User: The target is a helix-turn-helix protein from Lentisphaerota, possibly just one domain of it, and the binder is an antibody Fv.

Target sequence: MPHPIRHQTVVLIGKLLHPLTESNLIPFPEYREIIAQLKHLAAQGTPVPNVVPKLVDMNEAAQMLGVSLANFKKLEPQLPFKRKMVGHAVRFRNTDIIHYILASDESSQTE

Starting design: VH: DVQLQESGPSLVKPSQTLSLTCSVTGDSSTDSLISWIRKFPGNRLEYMGYVDVLDLTYYNPSLKSRISITRDTSKNQYYLDLNSVTTEDTATYYCANDDTFYWGQGTLVTVSA VL: DIVLTQSPATLSVTPGNSVSLSCRASQSVDKYLHWYQQKSHESPRLLIKYADILDSGIPSRFRGRGRGTRFRLSINSVETEDFGMYFCQQTENPNYTFGGGTKLEIK

The predicted pose of the binder on its target:
């Protein structure tokens, strides 16, 4: 079960890691990226699953949503993510589909 | 398009506090790490410090306890206070965004009696 | 502090010729080295970030290379608008430091 990362925890991590940047054990830009990612997670409240980004075809996209291909075609204009063309082939980012699946009604602002 | 502009007095007397404001316009500036840098006569640049997106600060050890950098996210403004100035603090003062590496226009501050 | 040493201090060039500016760090800064141009009465303008990434809107005659302790900024076929000061900056350590600058001037 995921637990929210509190803003105050991100601040404490920043205070703990910053001295390591001053001693050159961690490059300062890497520290900044770590803090940016943690701040993002704290704002989102829900961790994103580890998946390998890839482009899937329309049939696989439908399977990921648990609908038939015919229903996916009807739903597509209403979905918050866009098709991607590779030549003449229609593709979708699997990560876009996963974000849609994970979004709650209250956090559907990320569309 | 993010813009930074420094403002404040151009003349400060020795032993007083130099206070400058960096105003940030554009968008999404509350997530910016803002640095203060000064350029001395003779083209030497000195990094002074920053305030980050967590309100954590870092100060150049050469400025020790003389410096304070703060921010007001509701106004999208960042503040530099430098205490007990001397004529050696005469410089052009800049604020800069550390994500974009873009600098403000700069403001010349002269410290003289 | 990480000391950045720029050379030469002044570089005289005829427009149309190419030049190369040096920045040497006292310890490794990996790729966290950035190049700025500053003309008289202007603020520094970012040219190259992370050693070799050209900033948006900067002409392709500017090129950066290097990693670790040795960095160079090249300008192919210098134009009259290129004259001014050039600074390197490291951001590997939170106490950012700058080089002393190279003045590029017309020969």

What is the site like?

Model: It is mostly helical, with a hydrophobic patch at V10, V11 and I35, a stretch from G14 to E22, a loop carrying N24 and P27, an aromatic F28, and the positively charged R32 and K39. Every structure and outcome here is a computed prediction, and none comes from an assay.

Target residues have no prefix. Binder residues carry H: for heavy or L: for light, numbered sequentially along each chain.

User: What does L:Y96->F do in the first round?

Model: By the model, it makes the design more likely to bind, and it is kept. This CDR-L3 ring rests against F28 with or without its hydroxyl, while H:D98 loses a backbone hydrogen bond to R32. A purely nonpolar ring may be the better partner for F28.

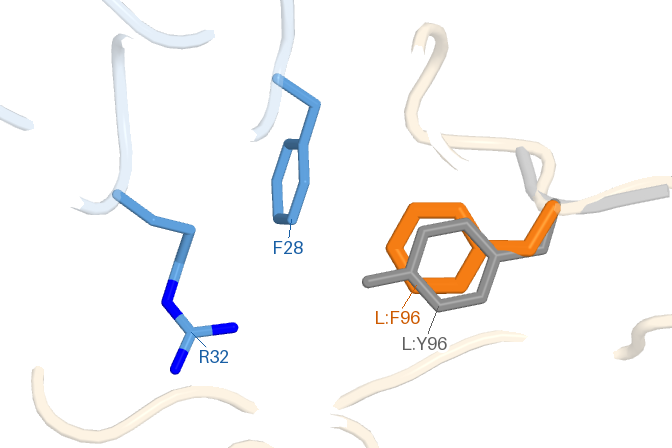
L:Y96->F near F28 and R32, with the old side chain gray, the new one orange and target residues blue. Here and below, any dashes link polar atoms that lie close in one sampled model; only those that persist from model to model count as bonds in the text.

User: And L:T91->S, in the same loop?

Model: Binding becomes less likely in the model, so threonine stays. Either residue only grazes F28 and P29, and L:P94 gains contact with H18. These contacts don't explain the setback.

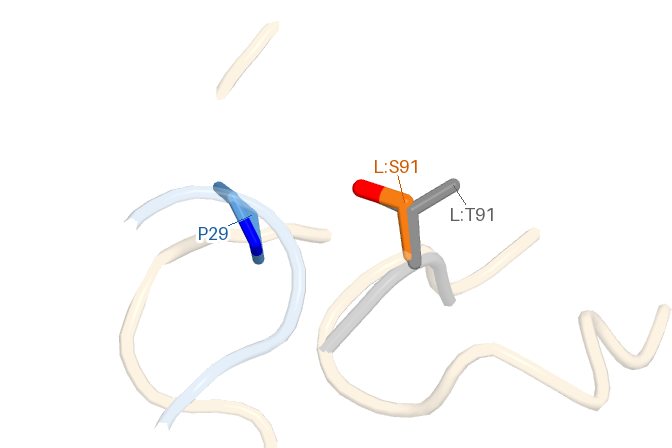
L:T91->S beside P29.

User: What about H:D52->H + H:D99->G?

Model: The pair is predicted to be less likely to bind and is dropped. In CDR-H2, the aspartate skims Y31, whereas histidine leans on I35. In CDR-H3, glycine gives up the salt bridge to R32. That lost charge pairing is a plausible cause, but neither mutation is tested alone.

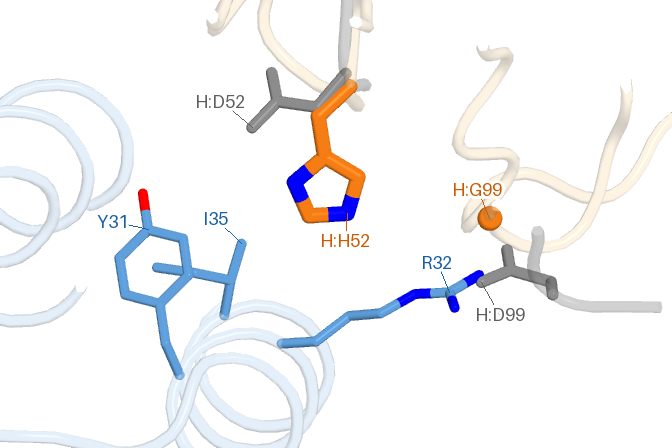
H:D52->H + H:D99->G with Y31, R32 and I35.

User: How does H:L33->T fare?

Model: The modelled chance of binding is about the same, and leucine stays. It lies against F28 and R32 from CDR-H1, while the smaller threonine has no lasting target contact. Other contacts shift, including the return of the H:D98 backbone bond to R32, and may compensate.

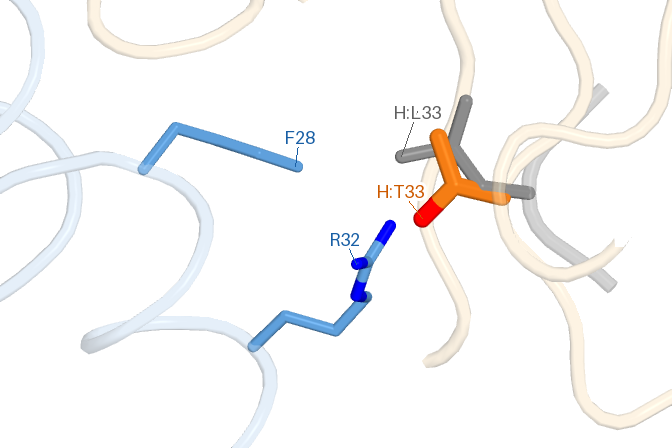
H:L33->T near F28 and R32.

User: Suppose it is H:L33->W + H:L54->H?

Model: That design is less likely to bind, by the model, and is set aside. Tryptophan adds Y31 to leucine's contacts with F28 and R32. At H:54 in CDR-H2, histidine keeps V11 and K39, reaches H7 and hydrogen-bonds to K39, but lets go of I35. A polar ring may suit this hydrophobic patch poorly, or tryptophan may be too bulky.

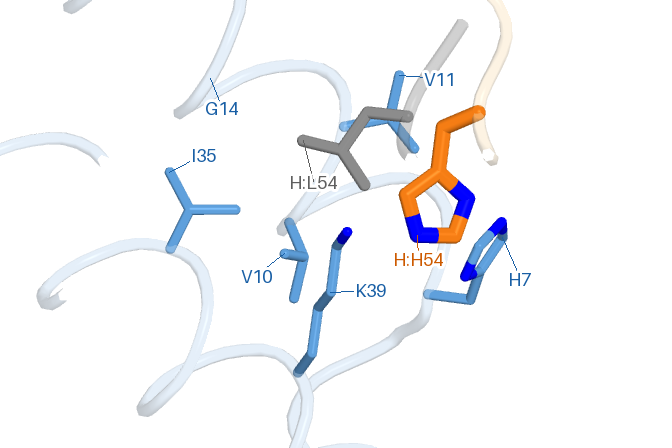
H:L54->H among H7, V10, V11, G14, I35 and K39.

User: And H:L33->F + H:L56->H?

Model: The model finds this far less likely to bind, so both leucines remain. It cannot place the binder with confidence, leaving no new contacts to compare with H:L33 on F28 and R32, or H:L56 of CDR-H2 on G14 and K15. Either ring could be responsible.

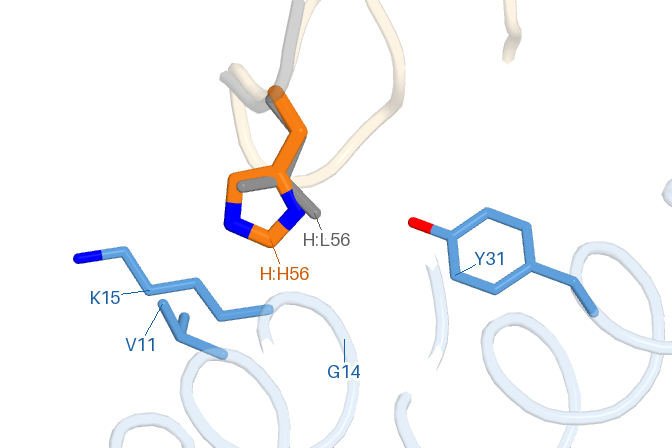
H:L56->H with V11, G14, K15 and Y31.

User: What comes of H:Y58->F?

Model: The predicted likelihood of binding hardly moves, and tyrosine is retained. This CDR-H2 ring keeps E22 but loses H18, which H:L56 picks up. The hydroxyl seems to matter little.

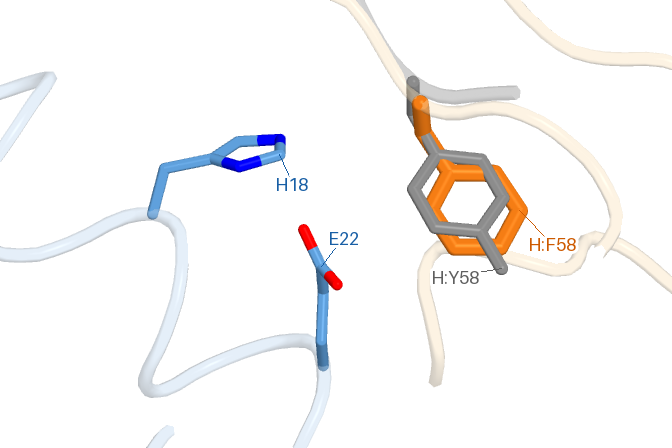
H:Y58->F beside H18 and E22.

User: What if the next round makes L:F96->I?

Model: Binding is far less likely, by the model, and phenylalanine stays. Its ring sits on F28, while the isoleucine variant has no dependable pose. Both are hydrophobic, so the flat aromatic shape, which tyrosine shares, is probably what counts.

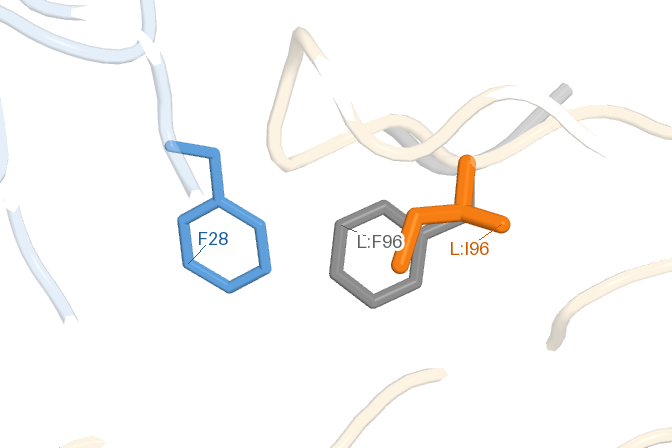
L:F96->I next to F28.

User: How about L:P94->K?

Model: It leaves the design far less likely to bind in the model and is discarded. This CDR-L3 proline nestles against T21, E22 and F28. Lysine still touches E22 and F28, and adds a salt bridge to E22 and hydrogen bonds to T21 and the H18 backbone. However, H:Y58 loses H18 and E22, and L:E92 loses P27. The new bonds may not repay burying a charge and unsettling the neighbours.

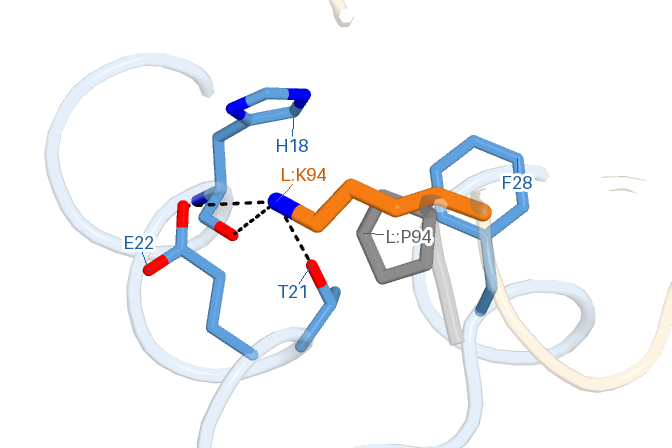
L:P94->K among H18, T21, E22 and F28.

User: And L:P94->F?

Model: By the model, this too is far less likely to bind, so proline stays. No reliable pose emerges to compare with proline's fit against T21, E22 and F28. A large, rigid ring may be too much for that space.

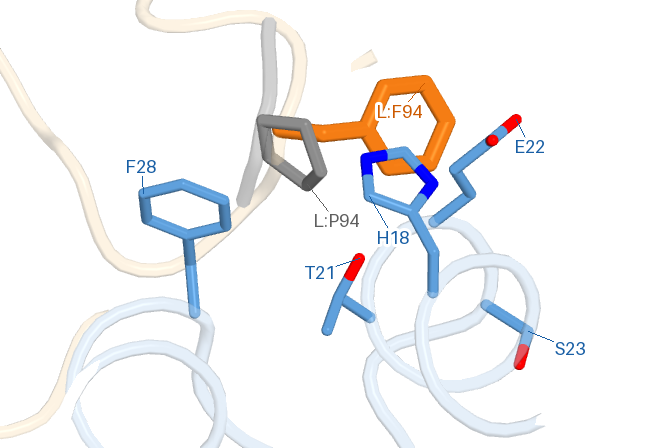
L:P94->F laid onto the earlier design's pose, with H18, T21, E22, S23 and F28.

User: What does H:D99->E do?

Model: The design is predicted to be about as likely to bind as before, and aspartate is kept. Glutamate preserves the salt bridge to R32 and also reaches F28. Either length of acid appears to serve.

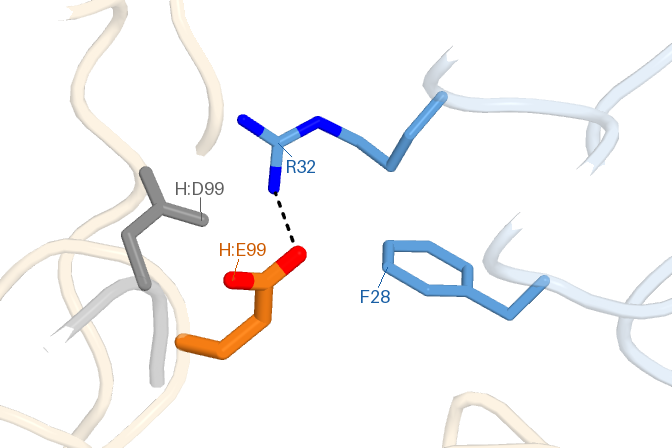
H:D99->E with F28 and R32.

User: What about H:T57->I?

Model: The model rates it less likely to bind, and it is dropped. This CDR-H2 threonine only brushes H18, and isoleucine makes no consistent target contact. Elsewhere, H:V53 gains a backbone hydrogen bond to K39 and L:P94 meets H18, so the contacts leave the result unexplained.

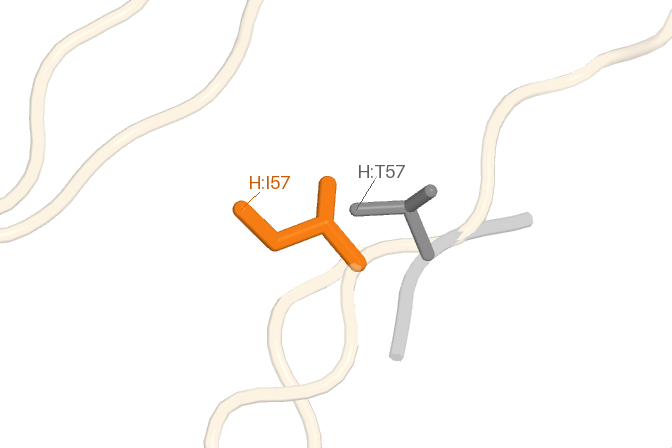
H:T57->I, with no target residue close enough to be drawn.

User: And next door, H:L56->I?

Model: This one is more likely to bind, by the model, and becomes the best design so far. Isoleucine keeps leucine's contacts with G14 and K15 and adds H18. Glycine leaves an open spot on the helix, and branching nearer the backbone may fill it more snugly.

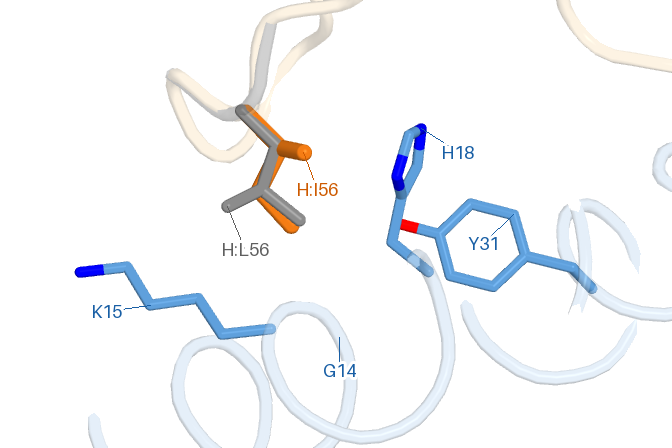
H:L56->I with G14, K15, H18 and Y31, the old binder laid onto the new pose.

User: What happens with H:I56->A?

Model: Modelled binding turns far less likely, so isoleucine stays. Alanine loses G14, K15 and H18, keeping only a faint touch on Y31. A methyl group is apparently too small to cover this part of the helix.

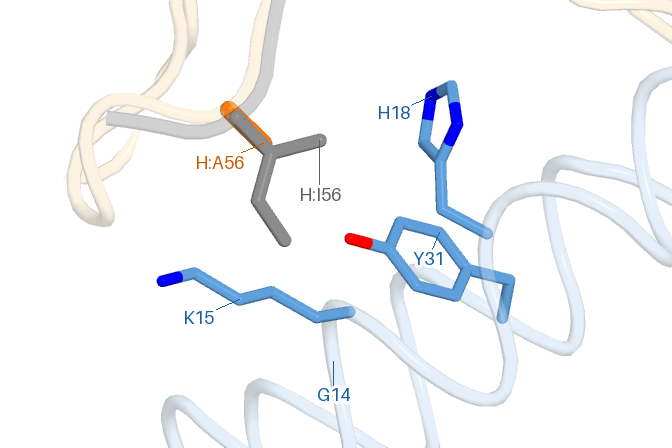
H:I56->A near G14, K15, H18 and Y31.

User: How does H:L54->F + L:P94->L turn out?

Model: Together they make binding more likely in the model, and both are carried forward. H:F54 covers V10, V11, I35 and K39, as leucine does. L:L94 keeps T21, E22 and F28 and adds a backbone hydrogen bond to N24. H:D98 gains a salt bridge to R32 and L:N93 settles against N24, while H:L33 loses F28, H:V53 loses K39 and H:Y58 loses H18. Phenylalanine may fill the hydrophobic patch better, and leucine frees a backbone NH that proline lacks, but the credit cannot be divided.

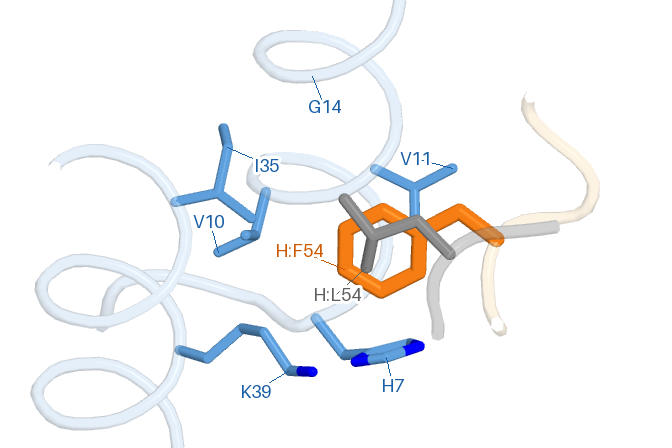
H:L54->F among H7, V10, V11, G14, I35 and K39.

User: And L:N93->S?

Model: The model sees it as about equally likely to bind, and asparagine remains. The shorter serine nearly loses N24, and its CDR-L3 neighbour L:E92 slips off P27. Those contacts seem to contribute little.

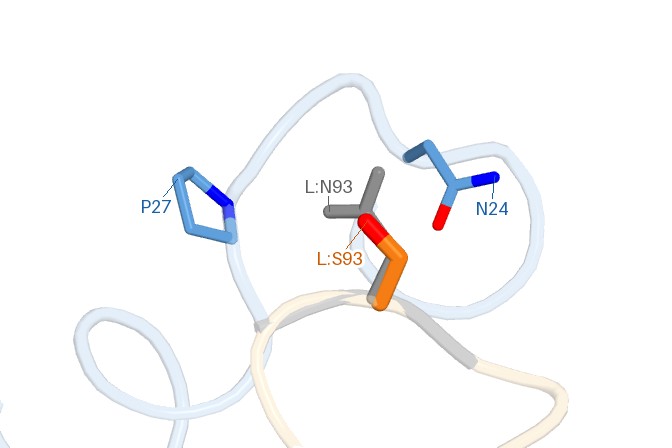
L:N93->S near N24 and P27.

User: What about L:Y32->W?

Model: The predicted chance of binding is essentially unchanged, so tyrosine stays. Either CDR-L1 ring lies on P29, and the larger one finds no further partner.

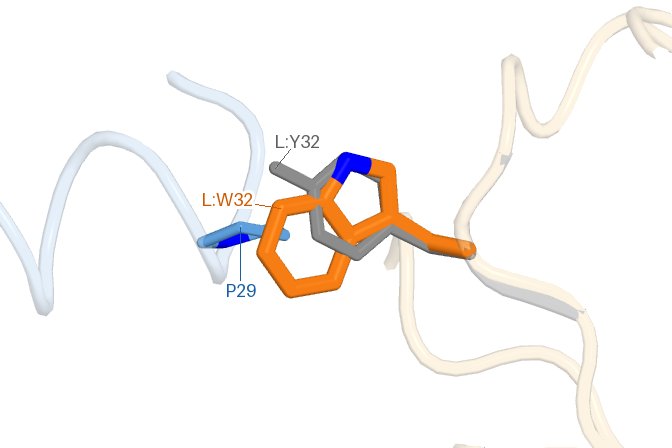
L:Y32->W beside P29.

User: Which design is best overall?

Model: The one carrying H:L54->F + H:L56->I + L:P94->L + L:Y96->F. By the model, it is far more likely to bind than the starting design, though confidence in its predicted interface is moderate.

Final design: VH: DVQLQESGPSLVKPSQTLSLTCSVTGDSSTDSLISWIRKFPGNRLEYMGYVDVFDITYYNPSLKSRISITRDTSKNQYYLDLNSVTTEDTATYYCANDDTFYWGQGTLVTVSA VL: DIVLTQSPATLSVTPGNSVSLSCRASQSVDKYLHWYQQKSHESPRLLIKYADILDSGIPSRFRGRGRGTRFRLSINSVETEDFGMYFCQQTENLNFTFGGGTKLEIK

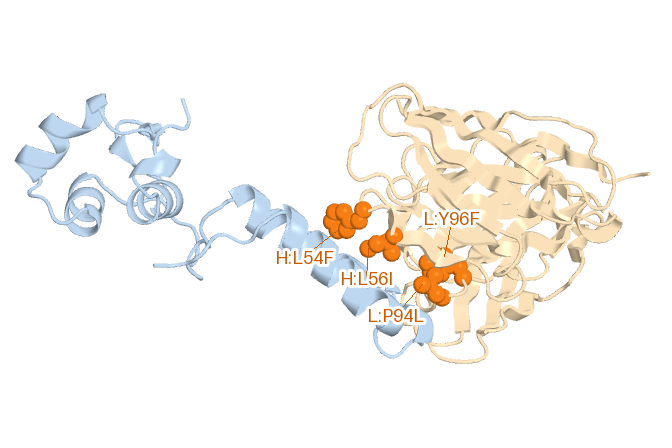
The whole final complex, with the target pale blue, the binder pale orange and the side chains that differ from the start as orange spheres.

User: So what does this target want from a binder?

Model: The predictions favor nonpolar side chains of the right shape: an aromatic ring at L:96 against F28, preferably phenylalanine, and isoleucine at H:56 across G14, K15 and H18. They also favor, as a pair, phenylalanine at H:54 over V10, V11 and I35 with leucine at L:94 against T21, E22 and F28.

Around these, the best design keeps acids facing the positive charges, H:D31 at K39 and H:D98 at R32. H:Y50 hydrogen-bonds to H18 and touches F28, and L:E92 pairs backbone to backbone with F28. H:L33, H:Y58, H:D99, L:Y32 and L:N93 each tolerate at least one substitute without predicted gain.

The predictions argue against alanine at H:56, isoleucine at L:96, lysine or phenylalanine at L:94, and the swaps tried at H:T57 and L:T91. Rings at H:33, histidines in CDR-H2 and glycine at H:99 are suspect too, though they appear only in combinations. Extra polar bonds, as lysine at L:94 shows, need not make predicted binding more likely.